Researcher: The target is a helix-turn-helix domain protein: MLGGDRLKFLRIYHSLTQKHMAECLGCSTRWIKGIERCEVIPTEKMYHDWLDCCYGLLKPREEKKTSKKAKVKNNSVKQ

The starting antibody Fv is: VH: QVQLQQSGAELVKPGASVKLSCKASGYTSTGFVSYWVKQRPGQGLEWIGEISSDIDYTNFNEKFKSKATLTVDKSSSTAYMQLSSLTSEDSAVYYCTRLGDSVYWGQGTLVTVSA VL: DIQMTQSPASLSVSVGETVTITCRASENINKRLAWYQQKQGKSPQLLVYAASNLADGVPSRFSGSGSGTQYSLKINSLQSEDFGSYYCQHLSNPPYTFGGGTKLEIK

Here is the predicted structure of the unmutated complex.
Amino acid sequence: MLGGDRLKFLRIYHSLTQKHMAECLGCSTRWIKGIERCEVIPTEKMYHDWLDCCYGLLKPREEKKTSKKAKVKNNSVKQ
Amino acid sequence: QVQLQQSGAELVKPGASVKLSCKASGYTSTGFVSYWVKQRPGQGLEWIGEISSDIDYTNFNEKFKSKATLTVDKSSSTAYMQLSSLTSEDSAVYYCTRLGDSVYWGQGTLVTVSA
Amino acid sequence: DIQMTQSPASLSVSVGETVTITCRASENINKRLAWYQQKQGKSPQLLVYAASNLADGVPSRFSGSGSGTQYSLKINSLQSEDFGSYYCQHLSNPPYTFGGGTKLEIK
């Protein structure tokens, strides 16, 4: 796994906000901040979702009409 | 301090293949994201493609999809690029990169394709 | 594919001058843009990421700006070590193409 400081760089390098990442992962920005400060170890799912979000393979969940159709990222990055 | 060491210069014949390596040292993470760049003499930079060590993800510039194959060996922190069916158009310096707390660049590998 | 149009292609300037290099993207890239410096015979080095964040160790005379399709790298009070080539790169969606480059030469 990339450490929290490297996950932070990857997020910023892709011009993503902590809010955007939180919406991709379906968690609070407090969790994002904790991961980036190396205070919380992300689960394997959260880690892979972080990478998918940076590469545009996972999109933020929408809070308006479309948020009720929240996209679930299956374990569907197959190869 | 992160350092990327690329394999040495290659002199190869048309139609051959070559496999370039890029090994990282001076970091504590086992995962990485790497991309490769081509630069012909006196020319600009061309993005070839990228690979993740930790998720099933590769992506290529369409121009290079049939030319380049990217692989990783996570345990040795090494990325590889194989160039196939070489022609004179493939003569260039090839750089590897690594995304960490910055973008790190290898020193480049010169590939010369000559009859 | 997103095309990056970088200008000027070359620029002849003196030490102490202020230089601005621009990149235009063929579509909105949402500040997903990096700038690199390549000195003669060397690997490229990251200067700016996410349009406006200076990489560690980059002098404050460098600055990046822009949004949407228009981006700029500014070098205030040019130093002798700043001569070389400069490239933008977008990071919106693959392929992550580079601009054509700007060669910065001593006048």

Modeller: All structures and binding changes here are computed, not measured.

Researcher: Numbering each chain sequentially, with H: for heavy, L: for light and no prefix for the target, the first round is L:L91I. The leucine packs on Y13. Would this variant outcompete the starting design?

Modeller: Plausibly not; they look evenly matched. Isoleucine, equally large and nonpolar, still rests on Y13, though L:Y36 loses its hydrogen bond there. The start remains the working design.

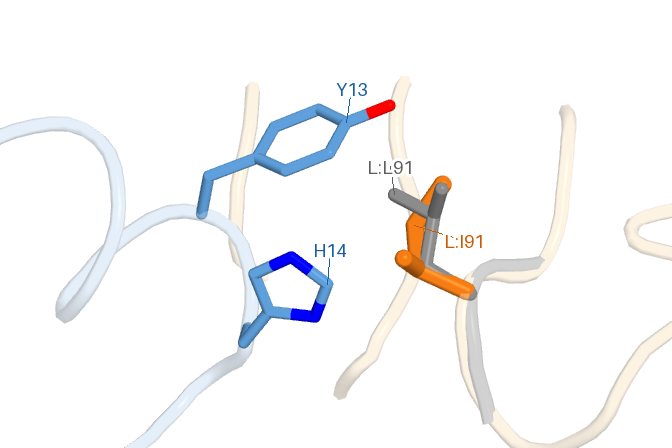
L:L91I near Y13 and H14, with the old side chain gray, the new one orange and target residues blue. These views use one predicted model apiece and draw its polar contacts as dashes; the description keeps to bonds found in a majority of the models.

Researcher: H:T58 has no steady contact, and H:S102 grazes F9. With H:T58I and H:S102T, would the complex be more or less stable?

Modeller: Less stable, by prediction, so both are dropped. No reliable pose emerges to show why.

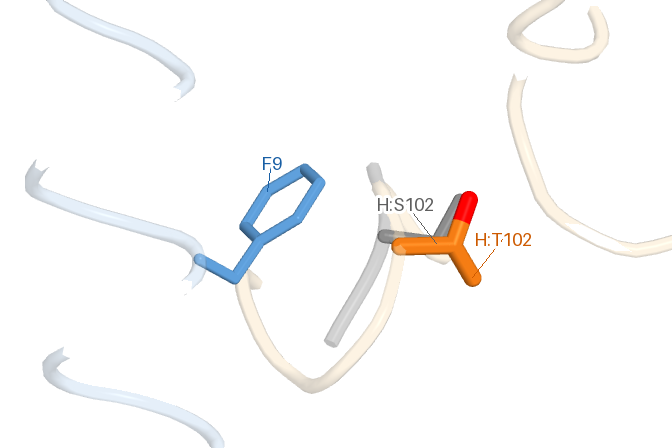
H:S102T beside F9.

Researcher: H:L99 packs on Y13, H:D101 brushes R6 and F9, and L:R32 lies against H14, hydrogen-bonding to its backbone. Can a variant with H:L99V, H:D101M and L:R32K out-bind the working design?

Modeller: Yes, it is predicted to, and all three carry forward. Valine contacts F9, L10 and Y13, methionine packs on D5 and R6, and lysine keeps the backbone bond while leaning on S15. Broader packing along this helix may help, but the credit can't be divided.

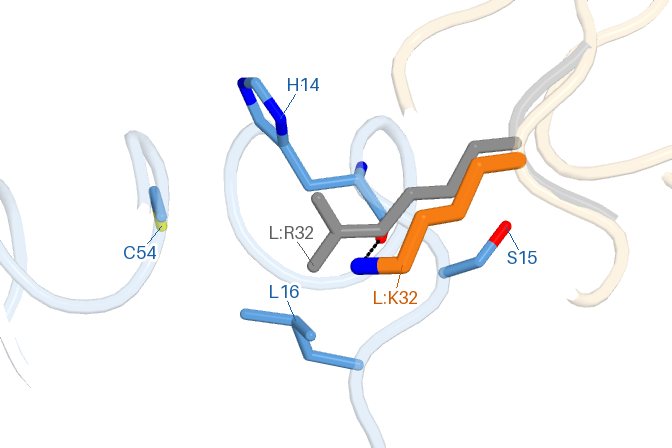
L:R32K with H14, S15 and L16.

Researcher: L:Y96 only skims H14 and Y55. Is binding better after L:Y96K, or not?

Modeller: Far better in the prediction, and it joins the working design. Lysine also just skims those residues, and although H:S29 picks up packing on L2, the contacts don't explain so large a gain.

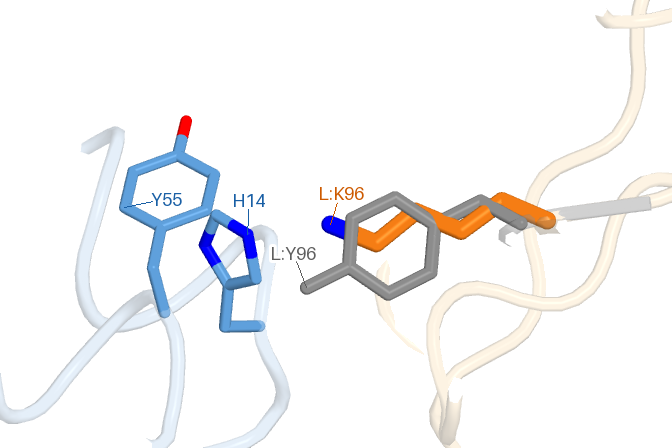
L:Y96K near H14 and Y55.

Researcher: H:G31 lightly touches M1, L2 and Y47, H:S52 grazes L51, and L:L91 packs on Y13. Do H:G31S, H:S52F and L:L91G favour binding or disfavour it?

Modeller: They are predicted to disfavour it strongly, and none is kept. The pose is uncertain. Glycine removes a side chain from Y13 and phenylalanine may be too bulky, but either explanation is a guess.

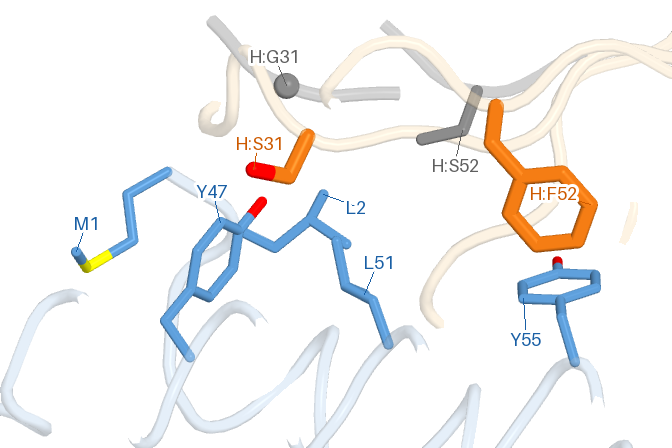
H:G31S and H:S52F overlaid on the earlier pose, near M1, L2, Y47, L51 and Y55.

Researcher: H:S29 rests on L2, and H:I55 on H48, L51 and D52. Is a variant with H:S29Y and H:I55S predicted to bind more strongly?

Modeller: No, it appears to bind far more weakly and is set aside. Tyrosine packs on L2, G3 and R6 and hydrogen-bonds to D5, while serine hardly reaches H48 and L51. Losing isoleucine's nonpolar cover on that helix may outweigh the new contacts.

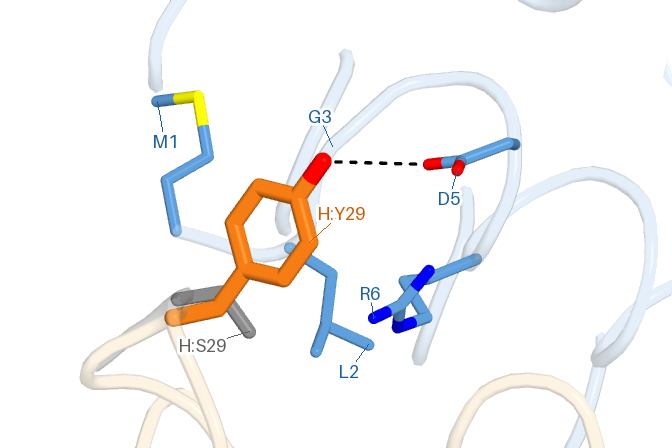
H:S29Y with L2, G3, D5 and R6.

Researcher: H:Y35 brushes Y13, and H:V103 packs against it. Would H:Y35W with H:V103P outcompete the working design?

Modeller: No, plausibly it would lose heavily, so neither stays. There is no dependable pose. Tryptophan could crowd Y13, or proline could distort the CDR-H3 loop.

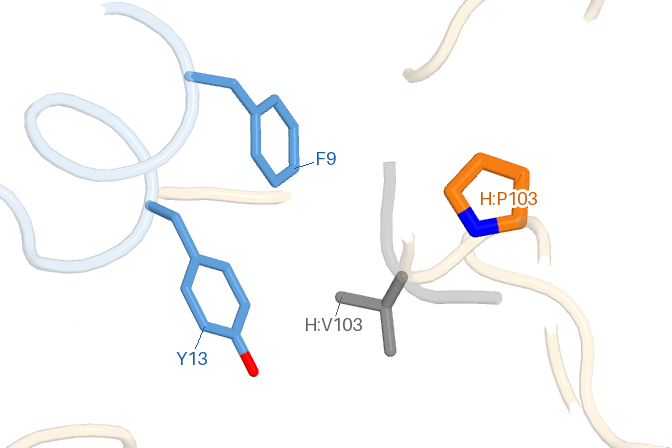
H:V103P overlaid on the earlier pose, beside F9 and Y13.

Researcher: H:V103 and L:L91 both pack on Y13. Would H:V103Y and L:L91V make the complex more or less stable?

Modeller: Much less stable, as modelled, and both are discarded. The new tyrosine packs on F9 instead of Y13, the shorter valine still reaches Y13, and H:S29 loses L2. The fit around Y13 may be sensitive to side-chain size.

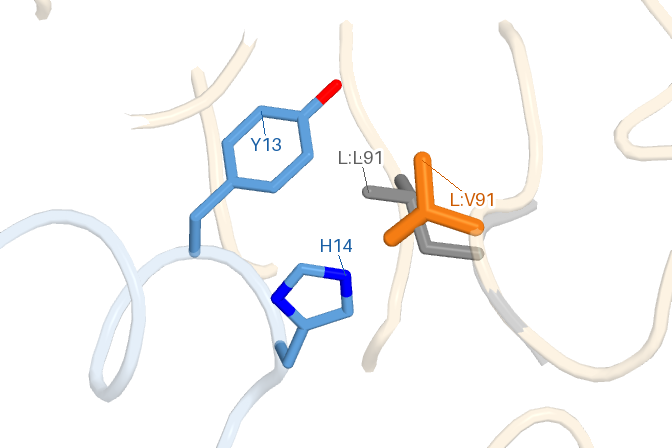
L:L91V near Y13 and H14.

Researcher: H:Y35 makes just glancing contact with Y13. Can H:Y35K out-bind the working design?

Modeller: No, its predicted binding falls short, so tyrosine stays. Lysine does hydrogen-bond to Y13, but that may not repay removing an aromatic ring and placing a charge in largely nonpolar surroundings.

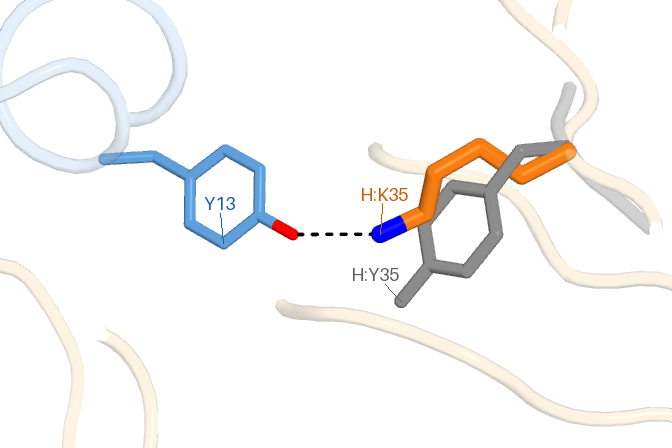
H:Y35K beside Y13.

Researcher: H:G31 skims M1, L2 and Y47, H:S102 grazes F9, and L:K32 hydrogen-bonds to the H14 backbone. Is binding better after H:G31L, H:S102D and L:K32D?

Modeller: It's predicted to be far worse, and none is adopted. Without a trustworthy pose the cause is open, though aspartate can't donate lysine's hydrogen bond to a backbone carbonyl.

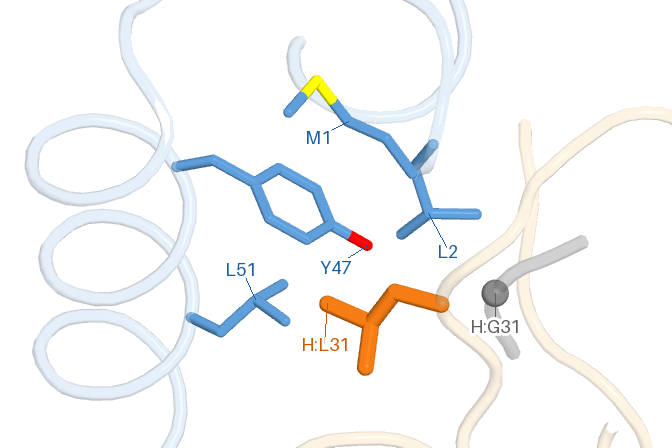
H:G31L overlaid on the earlier pose, near M1, L2, Y47 and L51.

Researcher: H:V99 packs on F9, L10 and Y13. Does H:V99I favour binding or disfavour it?

Modeller: Neither, the prediction suggests, so valine stays. Isoleucine meets the same residues, and H:V103 gains F9. The extra carbon seems to fit without adding much.

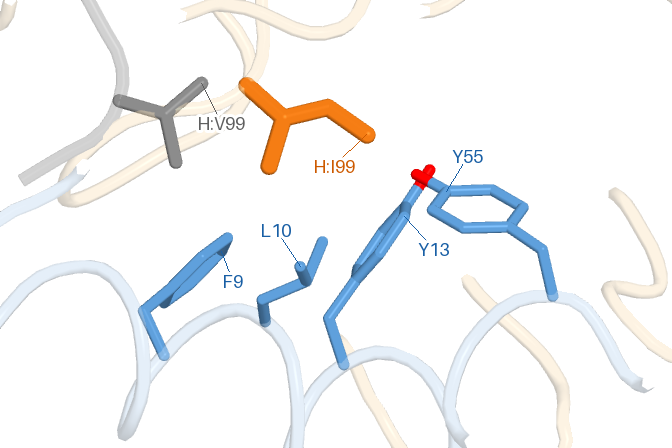
H:V99I with F9, L10 and Y13.

Researcher: H:S52 grazes L51, and L:L91 rests on Y13. Is a variant with H:S52V and L:L91I predicted to bind more strongly?

Modeller: Yes, it appears to, and both enter the working design. Valine packs on Y55, and isoleucine on Y13 and H14. L:K32 trades its H14 hydrogen bond for packing, while H:V33 loses Y55 and H:V99 loses L10. L:L91I alone tied earlier, which hints at valine's nonpolar contact with the Y55 ring, but the background has changed and H:S52V isn't isolated.

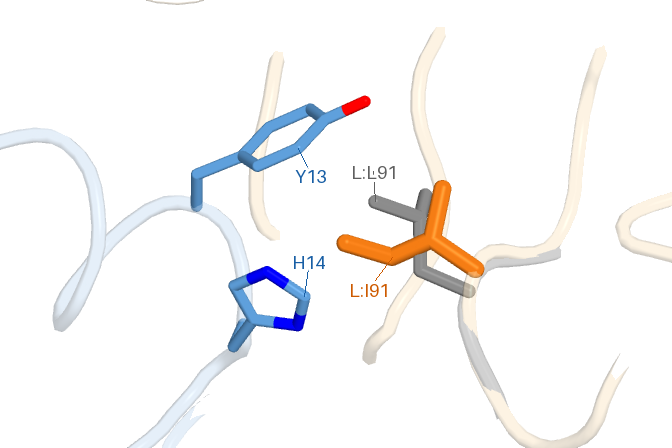
L:L91I against Y13 and H14.

Researcher: L:N93 has no steady target contact. Would L:N93S outcompete the working design?

Modeller: Plausibly not; they look level, and asparagine stays. Serine makes no lasting contact either, which probably explains the tie.

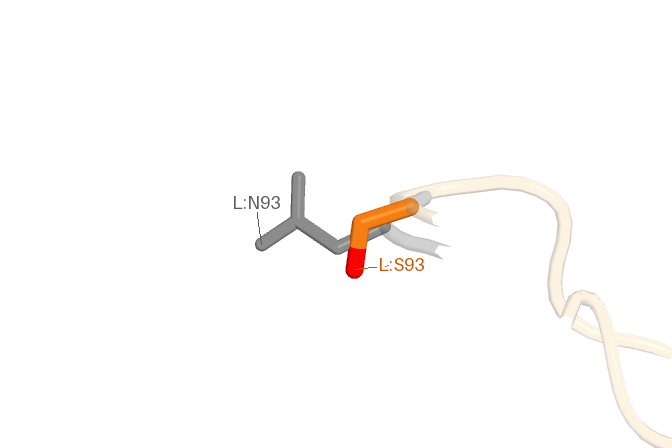
L:N93S, with no target residue close enough to draw.

Researcher: H:G31 brushes M1, L2 and Y47, and H:V99 now packs on F9 and Y13. Would H:G31N and H:V99I make the complex more or less stable?

Modeller: About equally stable, by prediction, so neither is kept. Isoleucine matches valine's contacts. Asparagine packs on L2 and hydrogen-bonds to Y47, H:V33 regains Y55, and L:K32 recovers its H14 bond. However, H:S29 and H:T30 lose their M1 backbone bonds and H:S29 leaves L2, so gains and losses may cancel.

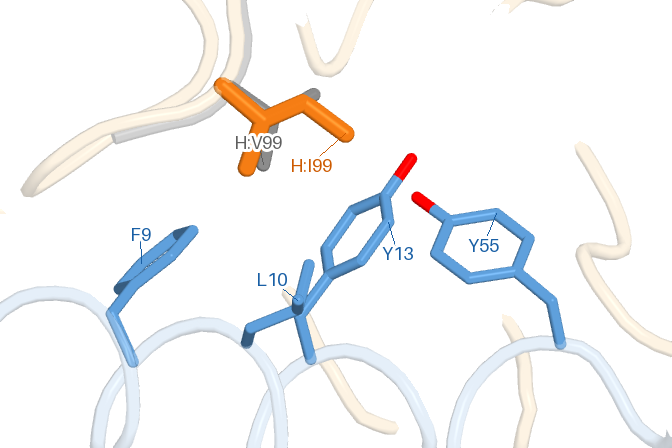
H:V99I near F9, L10 and Y13.

Researcher: H:T58 lacks steady contact, H:V99 rests on F9 and Y13, and the L:K31 backbone hydrogen-bonds to S15. Can H:T58I, H:V99I and L:K31N together out-bind the working design?

Modeller: No, they tie in the prediction and aren't retained. H:I58 stays clear of the target, and H:I99 keeps valine's partners. L:N31 only grazes S15, but the L:N30 backbone takes over the bond, perhaps compensating. L:K32 hydrogen-bonds to H14 instead of packing on it.

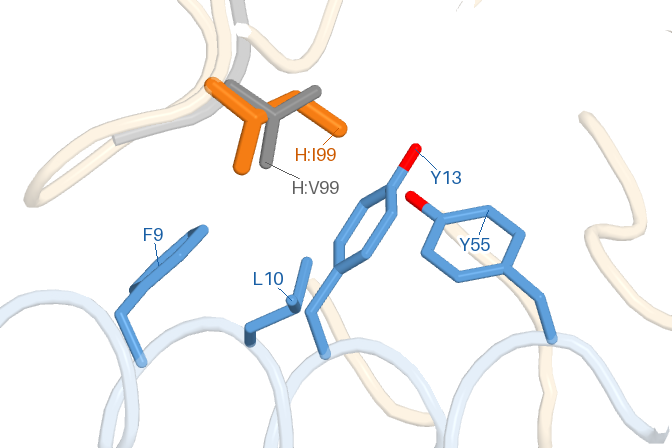
H:V99I beside F9 and Y13.

Researcher: H:T28 skims R6, L:Y49 packs on F9, I12 and Y13, and L:Q89 brushes Y13. Is binding better after H:T28E, L:Y49M and L:Q89Y?

Modeller: Predicted binding is essentially unchanged, as is the working design. Methionine covers the same patch, suggesting a ring isn't essential there, and the other two remain marginal contacts. H:V103 gains F9, L:A50 loses I12, and L:K32 again swaps packing for its H14 bond.

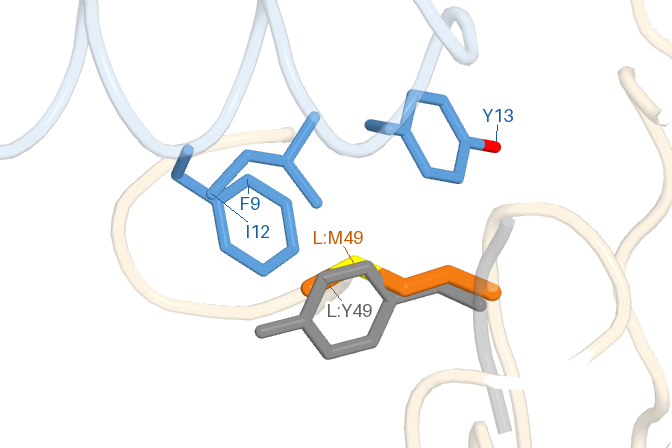
L:Y49M with F9, I12 and Y13.

Researcher: H:S102 grazes F9. Does H:S102T alone favour binding or disfavour it?

Modeller: Neither, as modelled, so serine stays. Threonine also just grazes F9, while H:V33 gains Y55 and H:S29 loses its M1 bond. Both second-round substitutions have now appeared in ties, so that earlier loss may reflect their pairing or the older background.

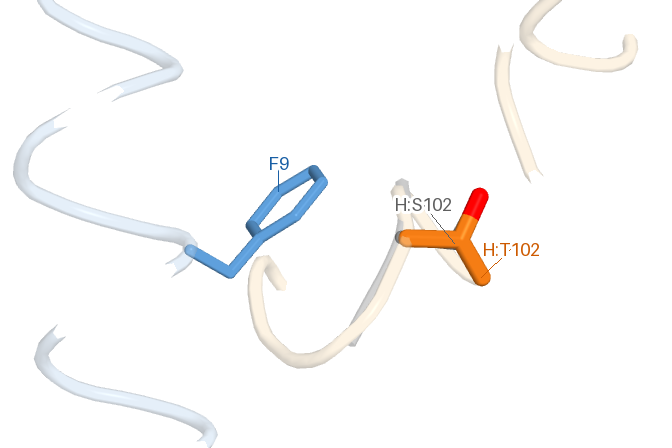
H:S102T near F9.

Researcher: Which design is best overall?

Modeller: The one carrying H:S52V, H:L99V, H:D101M, L:R32K, L:L91I and L:Y96K. It has a confidently modelled interface and is predicted to bind far better than the start: VH: QVQLQQSGAELVKPGASVKLSCKASGYTSTGFVSYWVKQRPGQGLEWIGEIVSDIDYTNFNEKFKSKATLTVDKSSSTAYMQLSSLTSEDSAVYYCTRVGMSVYWGQGTLVTVSA VL: DIQMTQSPASLSVSVGETVTITCRASENINKKLAWYQQKQGKSPQLLVYAASNLADGVPSRFSGSGSGTQYSLKINSLQSEDFGSYYCQHISNPPKTFGGGTKLEIK

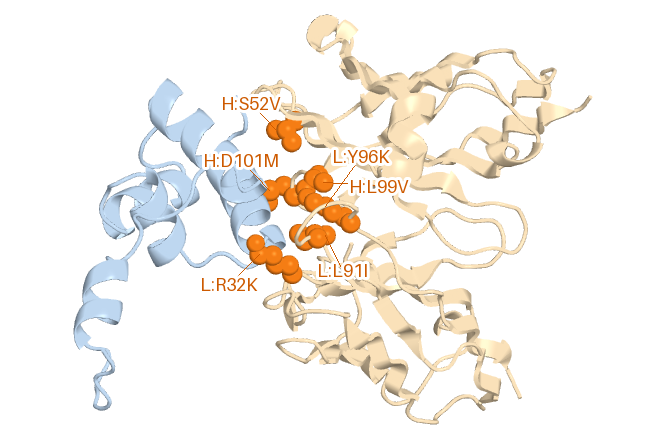
The whole final complex, target pale blue and binder pale orange, with changed side chains as orange spheres.

Researcher: What does this target want from a binder?

Modeller: The predictions favour close nonpolar packing on two helical patches. Around F9, I12 and Y13, that means valine or isoleucine at H:99, valine at H:103, leucine or isoleucine at L:91, and tyrosine or methionine at L:49, with H:M101 extending to D5 and R6. On the other patch, H:I55 covers H48, L51 and D52, while H:V52 and H:Y57 meet Y55.

Polar groups hold the edges: H:S29 and H:T30 bond to the M1 backbone, H:D54 to Y47 and H48, and the L:K31 backbone to S15, with L:K32 against H14. Lysine at L:96 gives the clearest single predicted gain, though its contacts don't show why.

The predictions argue against lysine at H:35 and, less certainly because these came in combinations, against shrinking H:I55 or L:91, putting tyrosine or proline at H:103, or making L:32 acidic. They favour preserving the nonpolar fit over adding hydrogen bonds at its expense.